Side-chain changes in a minibinder against WcaF

The target is the colanic acid biosynthesis acetyltransferase WcaF from Cyanophyceae.

Target sequence: MGSSSVQLAKYTPLSSYNAGASFLAQLLWFYIGSPLLMAYWLPFSGLKVRILRLFGAAIGAGVRIKPGVRVKFPWRLSVGDSCWLGENVWIDNLAPVVLDHNVCLSQGVYLCTGNHDWSKPTFDLRTGAIRIEHSAWIGAKAVVGPKVTVGEGAVLSLGSVASASLACWTIYAGNPAQPIKKRHISPAVD

Starting minibinder sequence: MSPSSAINAAYALAKFLLENGEGEEDRRTGREILRIILEILDEYEDDFRFSITRQDVEDALEAN

Computed backbone of the complex, before any changes:
């Protein structure tokens, strides 16, 4: 008869899991790259973009990066042109995270590609990529879970949690996030 | 991490890559880190006390 208790001490990373970079690269990111990316005294997006690219991220033109942004594995991050990464955004990308162009991640957004299997006493890690299609807006302190695609132009409202993919041009709210109405964008200004 | 500690660590990494790197990619990475350090020093040297000087970084770039 299997255990009915949670046994965190028995957690073992999947034997096939690969962080995607050498141990040295991981140490250099943890001790040097990530602290520089997060630094509040270093506000210049251009330098932070170069730091991310140095560690293997694919970053487009015109990307803004506010202080406090954390990226778990930059070599698994792709960010399209003109994206905004708000203050204290946490990209927990144990699996790939792809932001298309013109994506806005508001302050404190958490992109979580990892989850544990709560039905197992060993608390096994399960990961799933996240894709945020162009023009999507993730509201402040919202959470996007593993294997979620946020559709083109979708909005995840302030503080909401997307545990399933979001339809295009639709505003979602709540935990779990539910559609509340279609998004309408005013015509482009002069 | 303080600005001085961050620059010291980045400089040490760059020197390690330039002196012990395996191939041109490591050396290129080291040089780019040094250029990033120069930009930080240029912007902040009057605001913070750094033990690594602009000359230290320029000397390392010229040597590699």
């Amino acid at each position: 008869m299997g255990s009915s208790s949670v046994q965190l001490a028995k957690y073992t990373p999947l034997s096939s899991y690969n962080a995607g970079a050498s141990f040295l690269a991981q140490l250099l990111w943890f001790y040097i790259g990530s602290p520089l990316l997060m630094a509040y005294w270093l506000p210049f997006s251009g330098l932070k973009v170069r730091i991310l690219r140095l560690f293997g991220a694919a970053i487009g033109a015109g990307v803004r990066i506010k202080p406090g942004v954390r990226v778990k594995f930059p070599w698994r991050l792709s960010v399209g042109d003109s994206c905004w990464l708000g203050e204290n955004v946490w990209i927990d990308n144990l699996a790939p995270v792809v932001l298309d162009h013109n994506v806005c991640l508001s302050q404190g957004v958490y992109l979580c590609t990892g989850n544990h299997d709560w039905s197992k006493p060993t608390f096994d890690l399960r990961t799933g990529a996240i894709r945020i299609e162009h023009s999507a807006w993730i509201g402040a302190k919202a959470v996007v879970g593993p294997k979620v695609t946020v559709g083109e132009g979708a909005v995840l409202s302030l503080g909401s949690v997307a545990s399933a993919s979001l339809a295009c041009w639709t505003i979602y709210a709540g935990n779990p996030a539910q559609p509340i109405k279609k998004r309408h964008i005013s015509p482009a200004v002069d | 991490m303080s600005p001085s500690s961050a620059i010291n660590a980045a400089y040490a990494l760059a020197k390690f890559l330039l002196e012990n790197g395996e191939g041109e990619e490591d050396r290129r990475t080291g040089r780019e880190i040094l250029r990033i350090i120069l930009e930080i020093l240029d912007e902040y040297e009057d605001d913070f006390r750094f033990s690594i000087t602009r000359q230290d970084v320029e000397d390392a770039l010229e040597a590699n």

All structures and effects on binding described here were computed with a model, and none was measured.

1. The first variant carried L38A, in helix 2 of the binder, and was expected to reduce affinity. Alanine removed most of a hydrophobic side chain, but neither the starting design nor the variant could be placed reliably on the target, so no contact explained the result. The starting sequence remained the working design.

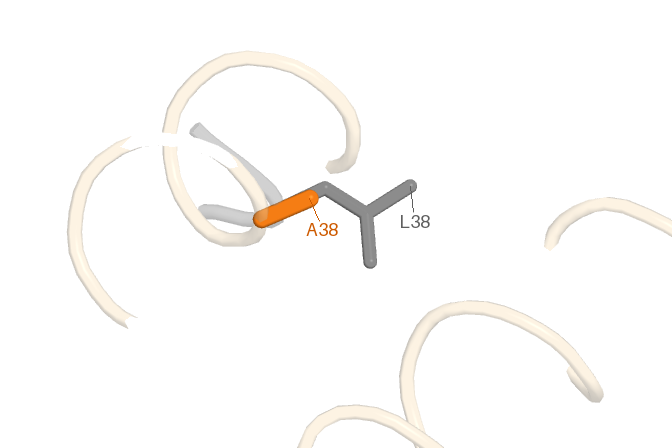
Close-up of L38A, with the old side chain in gray and the new one in orange; target residues, blue when present, are too distant to be drawn. Dashes in these pictures mark polar contacts in a single prediction; a bond that most other predictions lack is treated as absent in the text.

2. Together, D26Q/E39D in helix 2 were predicted to reduce affinity. One change removed a negative charge, and the other shortened an acidic side chain. With the binding arrangement still uncertain, the loss could not be traced to either, and both were dropped.

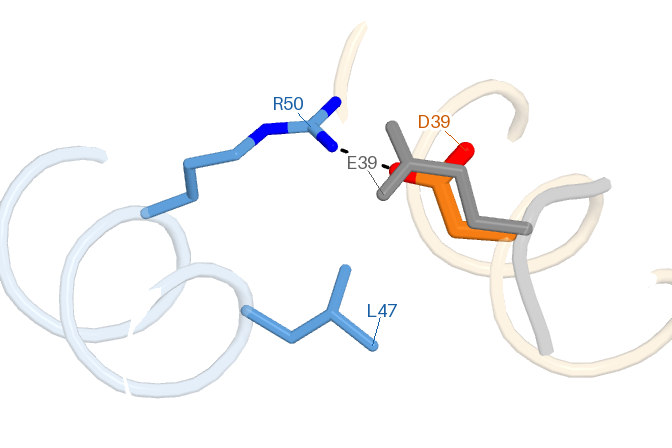
The E39D change beside target Leu47 and Arg50.

3. For E39Q/I40T, also in helix 2, the expectation was again reduced affinity. The pair neutralized an acid and replaced its hydrophobic neighbor with a smaller, more polar residue. No dependable model of the complex emerged to show why this mattered, and the working design stayed as it was.

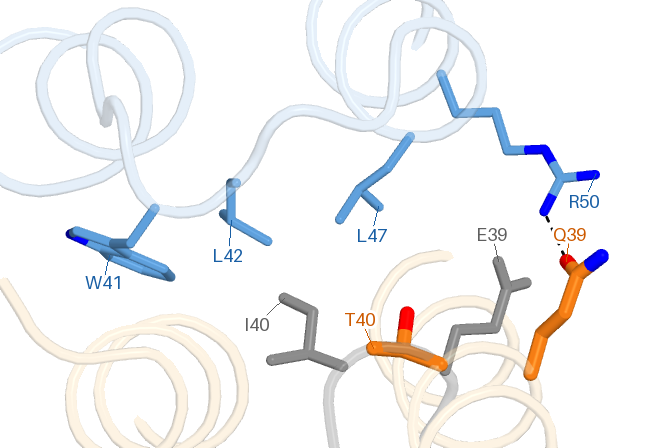
E39Q/I40T with target Trp41, Leu42, Leu47 and Arg50.

4. Y44L, toward the end of helix 2, was expected to enhance affinity. The binder now took up a well-defined position, with its Leu44 resting against target Trp41 and Phe44. A compact, nonpolar side chain may have fitted beside these aromatic rings more easily than the larger tyrosine with its hydroxyl group. This variant became the working design.

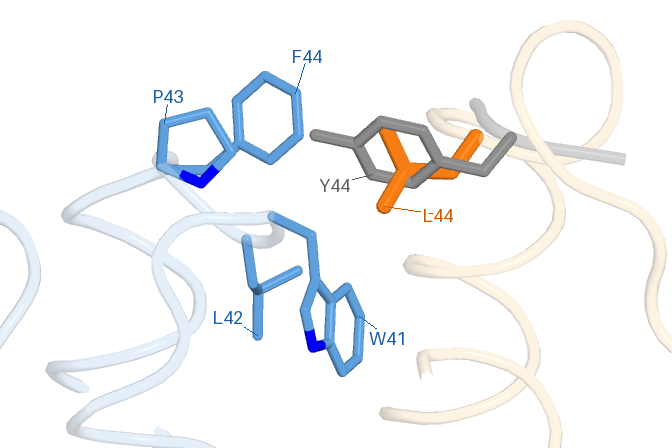
Y44L next to target Trp41, Leu42, Pro43 and Phe44.

5. At the beginning of helix 1, P3S was predicted to reduce affinity sharply. Binder Pro3 had lain against target Trp41, whereas with serine the complex was no longer modelled with confidence. Proline rings often stack well on aromatic side chains, and a small polar residue probably could not supply that surface. Pro3 was retained.

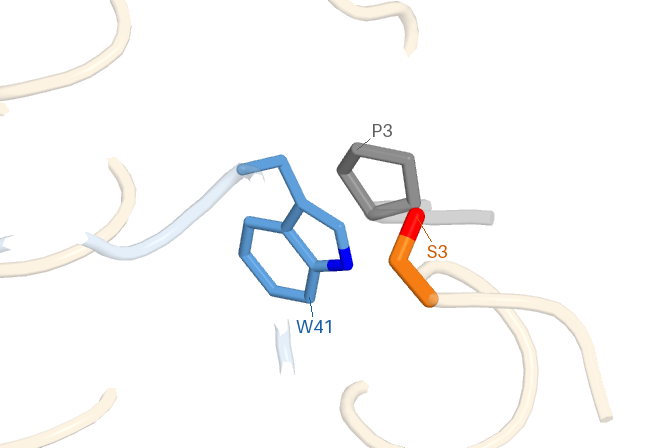
P3S alongside target Trp41.

6. The helix 1 change A10W was expected to enhance affinity greatly. Binder Ala10 had only grazed target Ile32. Tryptophan reached across target Ile32, Gly33, Leu36, Ile51, Leu54 and Phe55, and formed a hydrogen bond to the backbone of Ile32. The likely benefit was that its broad indole ring covered a hydrophobic patch on the target's helices that alanine was too small to fill. A10W joined Y44L in the working design.

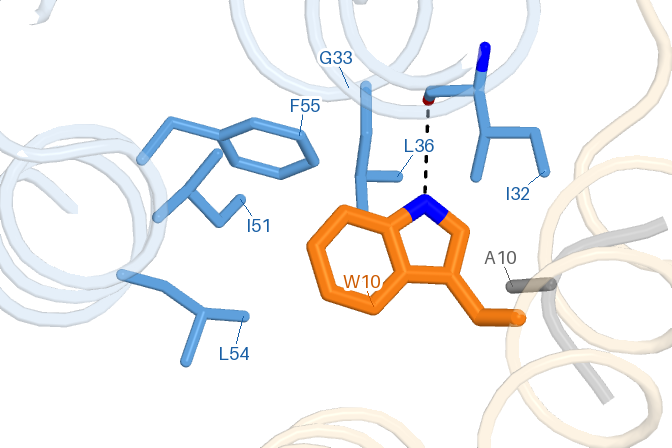
A10W among target Ile32, Gly33, Leu36, Ile51, Leu54 and Phe55.

7. A large reduction in affinity was predicted for A9G/E32Y, which altered both helices. Binder Ala9 had made only marginal contact with target Ile32, but binder Glu32 had formed a salt bridge with target Arg50 and leaned on Leu54. The variant had no reliable placement. Glycine may have loosened helix 1, and tyrosine could not preserve the charge pair, but their effects were not separable here. Neither was kept.

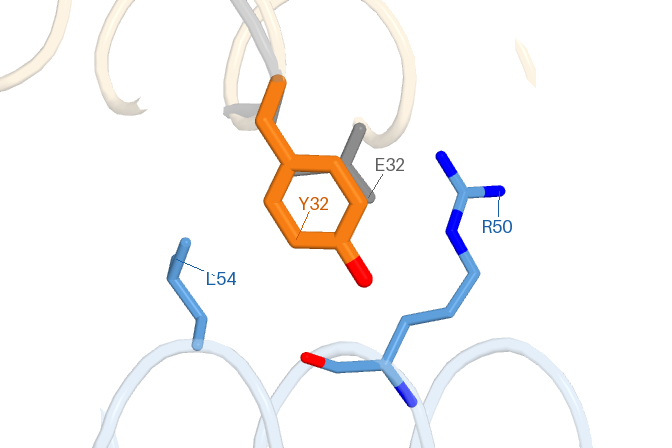
E32Y near target Arg50 and Leu54, with the variant superimposed on the earlier design's pose.

8. On its own, E32T was expected to reduce affinity substantially. Threonine only brushed target Arg50 and Leu54, both of which glutamate had engaged, and binder Thr29 also lost its contact with Leu54. The short, neutral side chain apparently lacked both the reach and the charge that this helix 2 position called for. Glu32 stayed in the binder.

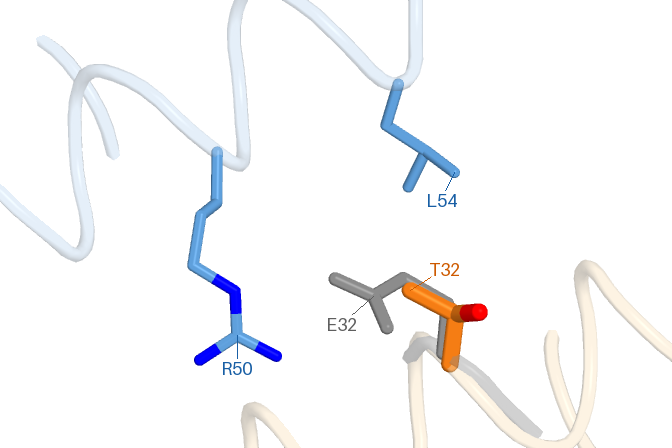
E32T with target Arg50 and Leu54.

9. The helix 2 pair R35I/I40M was predicted to reduce affinity strongly. Binder position 35 scarcely met target Arg50 before or after, while Met40 kept the contact of Ile40 with target Leu42 and added Leu36 and Leu47. Binder Met1 also gained target Pro35. However, binder Thr29, Leu44 and Phe48 lost their packing against target Leu54, Phe44 and Trp41, respectively. The local gains may have come at the expense of the overall fit, and the pair was discarded.

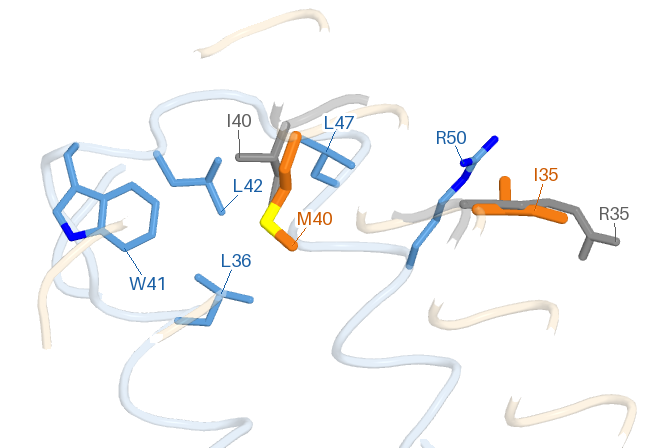
R35I/I40M with target Leu36, Trp41, Leu42, Leu47 and Arg50.

10. With P3W/L44M, one change in each helix, expected affinity was greatly reduced. Binder Pro3 and Leu44 had both rested on target Trp41, and Leu44 on target Phe44 as well; afterward, the binder's position became uncertain. A bulky tryptophan and a more flexible methionine may have disturbed the fit around this target loop, though either could have been responsible. The working design kept Pro3 and Leu44.

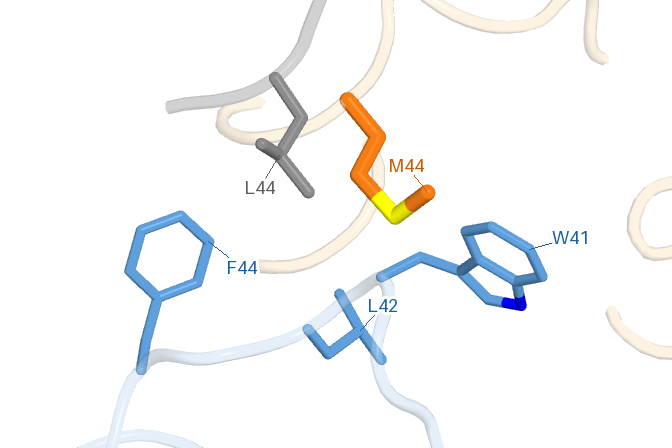
L44M beside target Trp41, Leu42 and Phe44.

11. I33M/E39D, both in helix 2, were expected to enhance affinity. Binder Met33 lay against target Leu54, as isoleucine had. Asp39 preserved the salt bridge to target Arg50 but gave up glutamate's contact with Leu47, and binder Trp10 lost its hydrogen bond to the target backbone. These contacts did not explain the gain, and neither change could be credited alone. Both entered the working design.

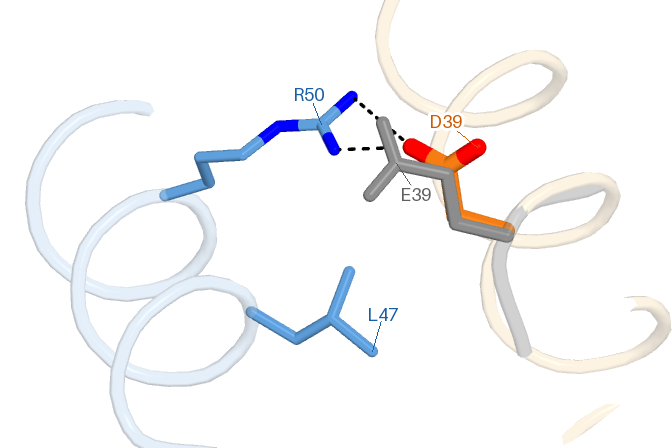
E39D shown with target Leu47 and Arg50.

12. The single change I40N in helix 2 was predicted to reduce affinity severely. Binder Ile40 had packed against target Leu42, and with asparagine no trustworthy bound arrangement was found. Placing a polar amide against a nonpolar surface was a plausible cause. Hydrophobicity alone might not have sufficed, however, since the earlier pair containing Met40 had also fared poorly. Ile40 was retained.

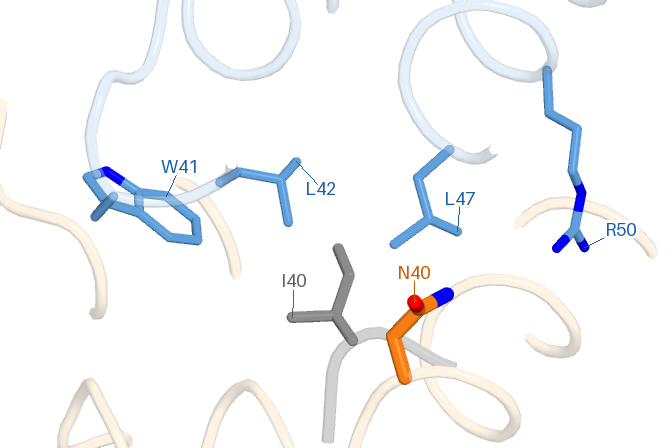
I40N overlaid on the earlier design's pose, with target Trp41, Leu42, Leu47 and Arg50.

13. Enhanced affinity was predicted for L13A/T29M, in helices 1 and 2, respectively. Binder Leu13 had contacted target Leu28 and Ile32; alanine kept only Ile32, while binder Leu17 took over Leu28. Met29 reached target Phe55 in addition to Leu54, which threonine had already touched, and binder Met33 eased away from Leu54. Trimming one side chain while lengthening another may have let the helices settle better on the hydrophobic surface. The pair was carried forward.

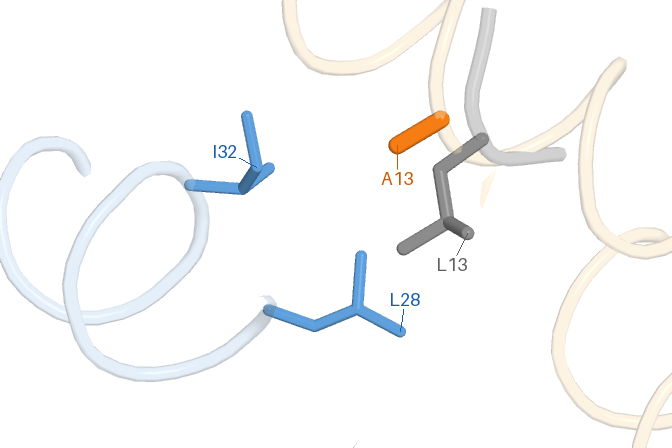
L13A next to target Leu28 and Ile32.

14. D26Q, this time alone, was expected to leave affinity essentially unchanged. Early in helix 2, binder Asp26 had no persistent partner on the target, and glutamine merely skimmed target Leu24. The position seemed too peripheral for this loss of charge to matter, and the working design kept Asp26.

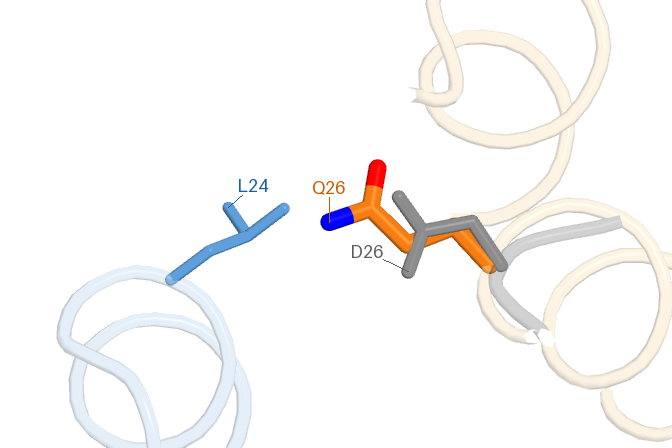
D26Q near target Leu24.

15. Tried without a second change, E32Y was predicted to reduce affinity. Tyrosine maintained the contact with target Leu54 but replaced the salt bridge to Arg50 with a hydrogen bond, and binder Ile36 lost its packing against that arginine. Taken with the threonine result, this suggested that a neutral hydroxyl was a poor substitute for a negative charge here, even on a side chain long enough to reach. The change was rejected.

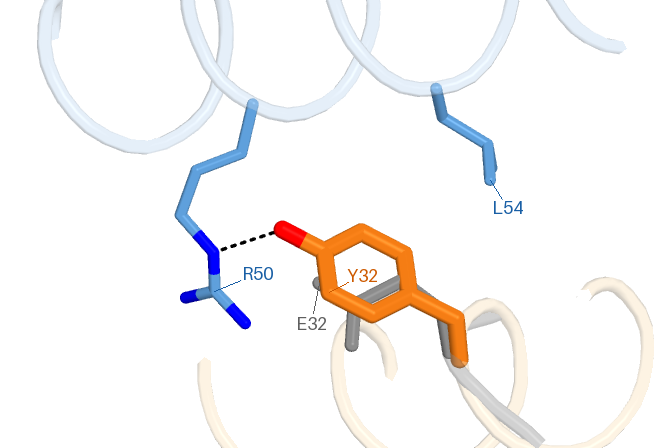
E32Y beside target Arg50 and Leu54.

16. The variant L44F/I52V, spanning helix 2 and a binder loop, was expected to reduce affinity. Phenylalanine kept leucine's contacts with target Trp41 and Phe44 and added Leu42, while binder position 52 had no lasting contact in either form. Binder Trp10 gained target Gly33 and binder Ile40 gained target Leu36 and Trp41, but binder Ala6 lost Trp41. The larger ring may have shifted the packing unfavorably, or valine may have affected the binder's own fold. Neither change was adopted.

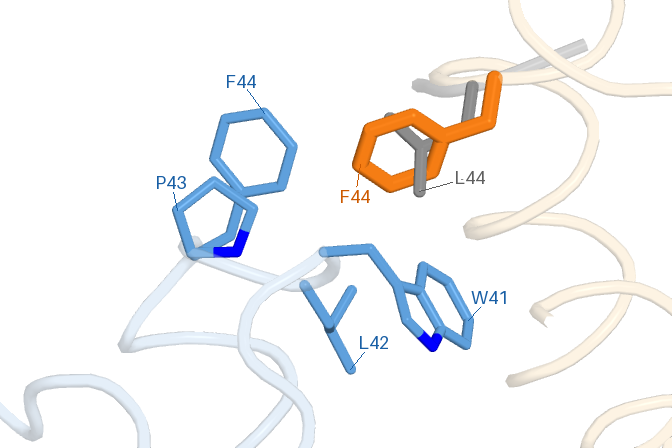
L44F with target Trp41, Leu42, Pro43 and Phe44.

17. In helix 1, A9L made little difference to predicted affinity. Despite its greater size, leucine made the same glancing contact with target Ile32 as alanine had, and binder Ala13 lost its packing on that residue. The added hydrophobic bulk apparently found nothing to fill, so Ala9 stayed.

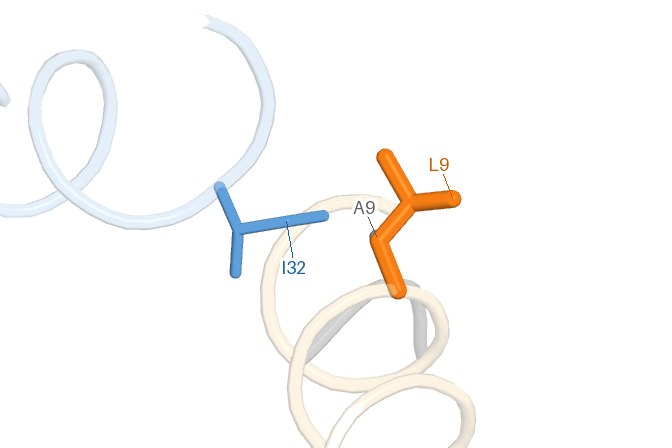
A9L alongside target Ile32.

18. Combining M33L/I36T in helix 2 was expected to reduce affinity. Binder Leu33 settled against target Ile32, where methionine had only lightly touched Ile32 and Leu54. Thr36 exchanged isoleucine's packing on target Arg50 for a hydrogen bond. Further hydrogen bonds linked the backbone of binder Met1 to target Trp41 and binder Trp10 to the backbone of target Ile32, and binder Asp39 gained target Leu47. Meanwhile, binder Ile7 and Phe48 lost target Trp41, and binder Ala13 lost target Ile32. The new contacts seemingly failed to repay the lost nonpolar packing, and the pair was dropped.

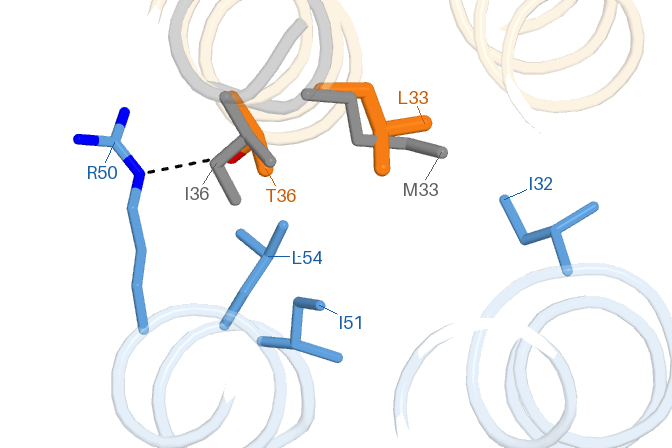
M33L/I36T with target Ile32, Arg50, Ile51 and Leu54.

The best design overall was variant 13, which carried A10W/L13A/T29M/I33M/E39D/Y44L. Its interface was modelled with confidence, and these changes were expected to enhance affinity greatly over the starting design.

Final sequence: MSPSSAINAWYAAAKFLLENGEGEEDRRMGREMLRIILDILDELEDDFRFSITRQDVEDALEAN

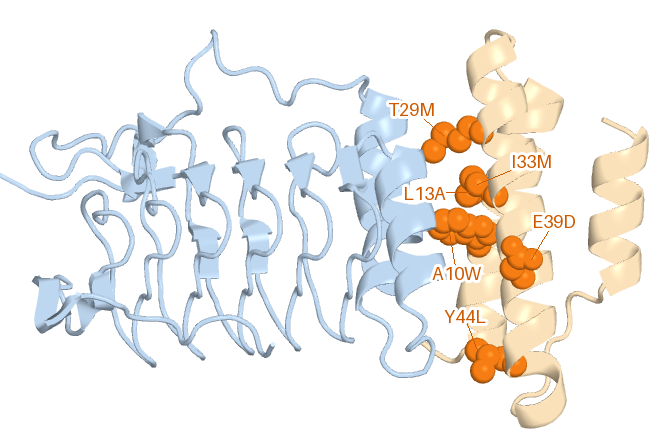
The whole final complex, with the target in pale blue, the binder in pale orange and the side chains that differ from the start as orange spheres.

The predictions favored a binder that covered the target's hydrophobic helical surface with a large aromatic side chain at position 10, where tryptophan contacted target Ile32, Leu36, Ile51, Leu54 and Phe55. A small Ala13 and a long, nonpolar Met29 were favored as a pair, and binder Phe16 and Leu17 extended the coverage to target Leu24 and Leu28.

Around the target loop bearing Trp41, Leu42 and Phe44, the preference was for compact nonpolar residues: proline at binder position 3, isoleucine at 40 and leucine at 44. Binder Ala6, Ile7 and Phe48 helped surround target Trp41, and binder Glu43 lay against target Phe44. Target Arg50 was best served by acidic partners, Glu32 and Asp39, with binder Ile36 packed alongside it. The evidence for charge was clearest at position 32.

The predictions argued against neutral replacements for binder Glu32 and polar residues at positions 3 and 40, and showed no benefit from larger side chains at the peripheral positions 9 and 26. They also disfavored variants that gained contacts or hydrogen bonds while giving up existing packing around target Trp41.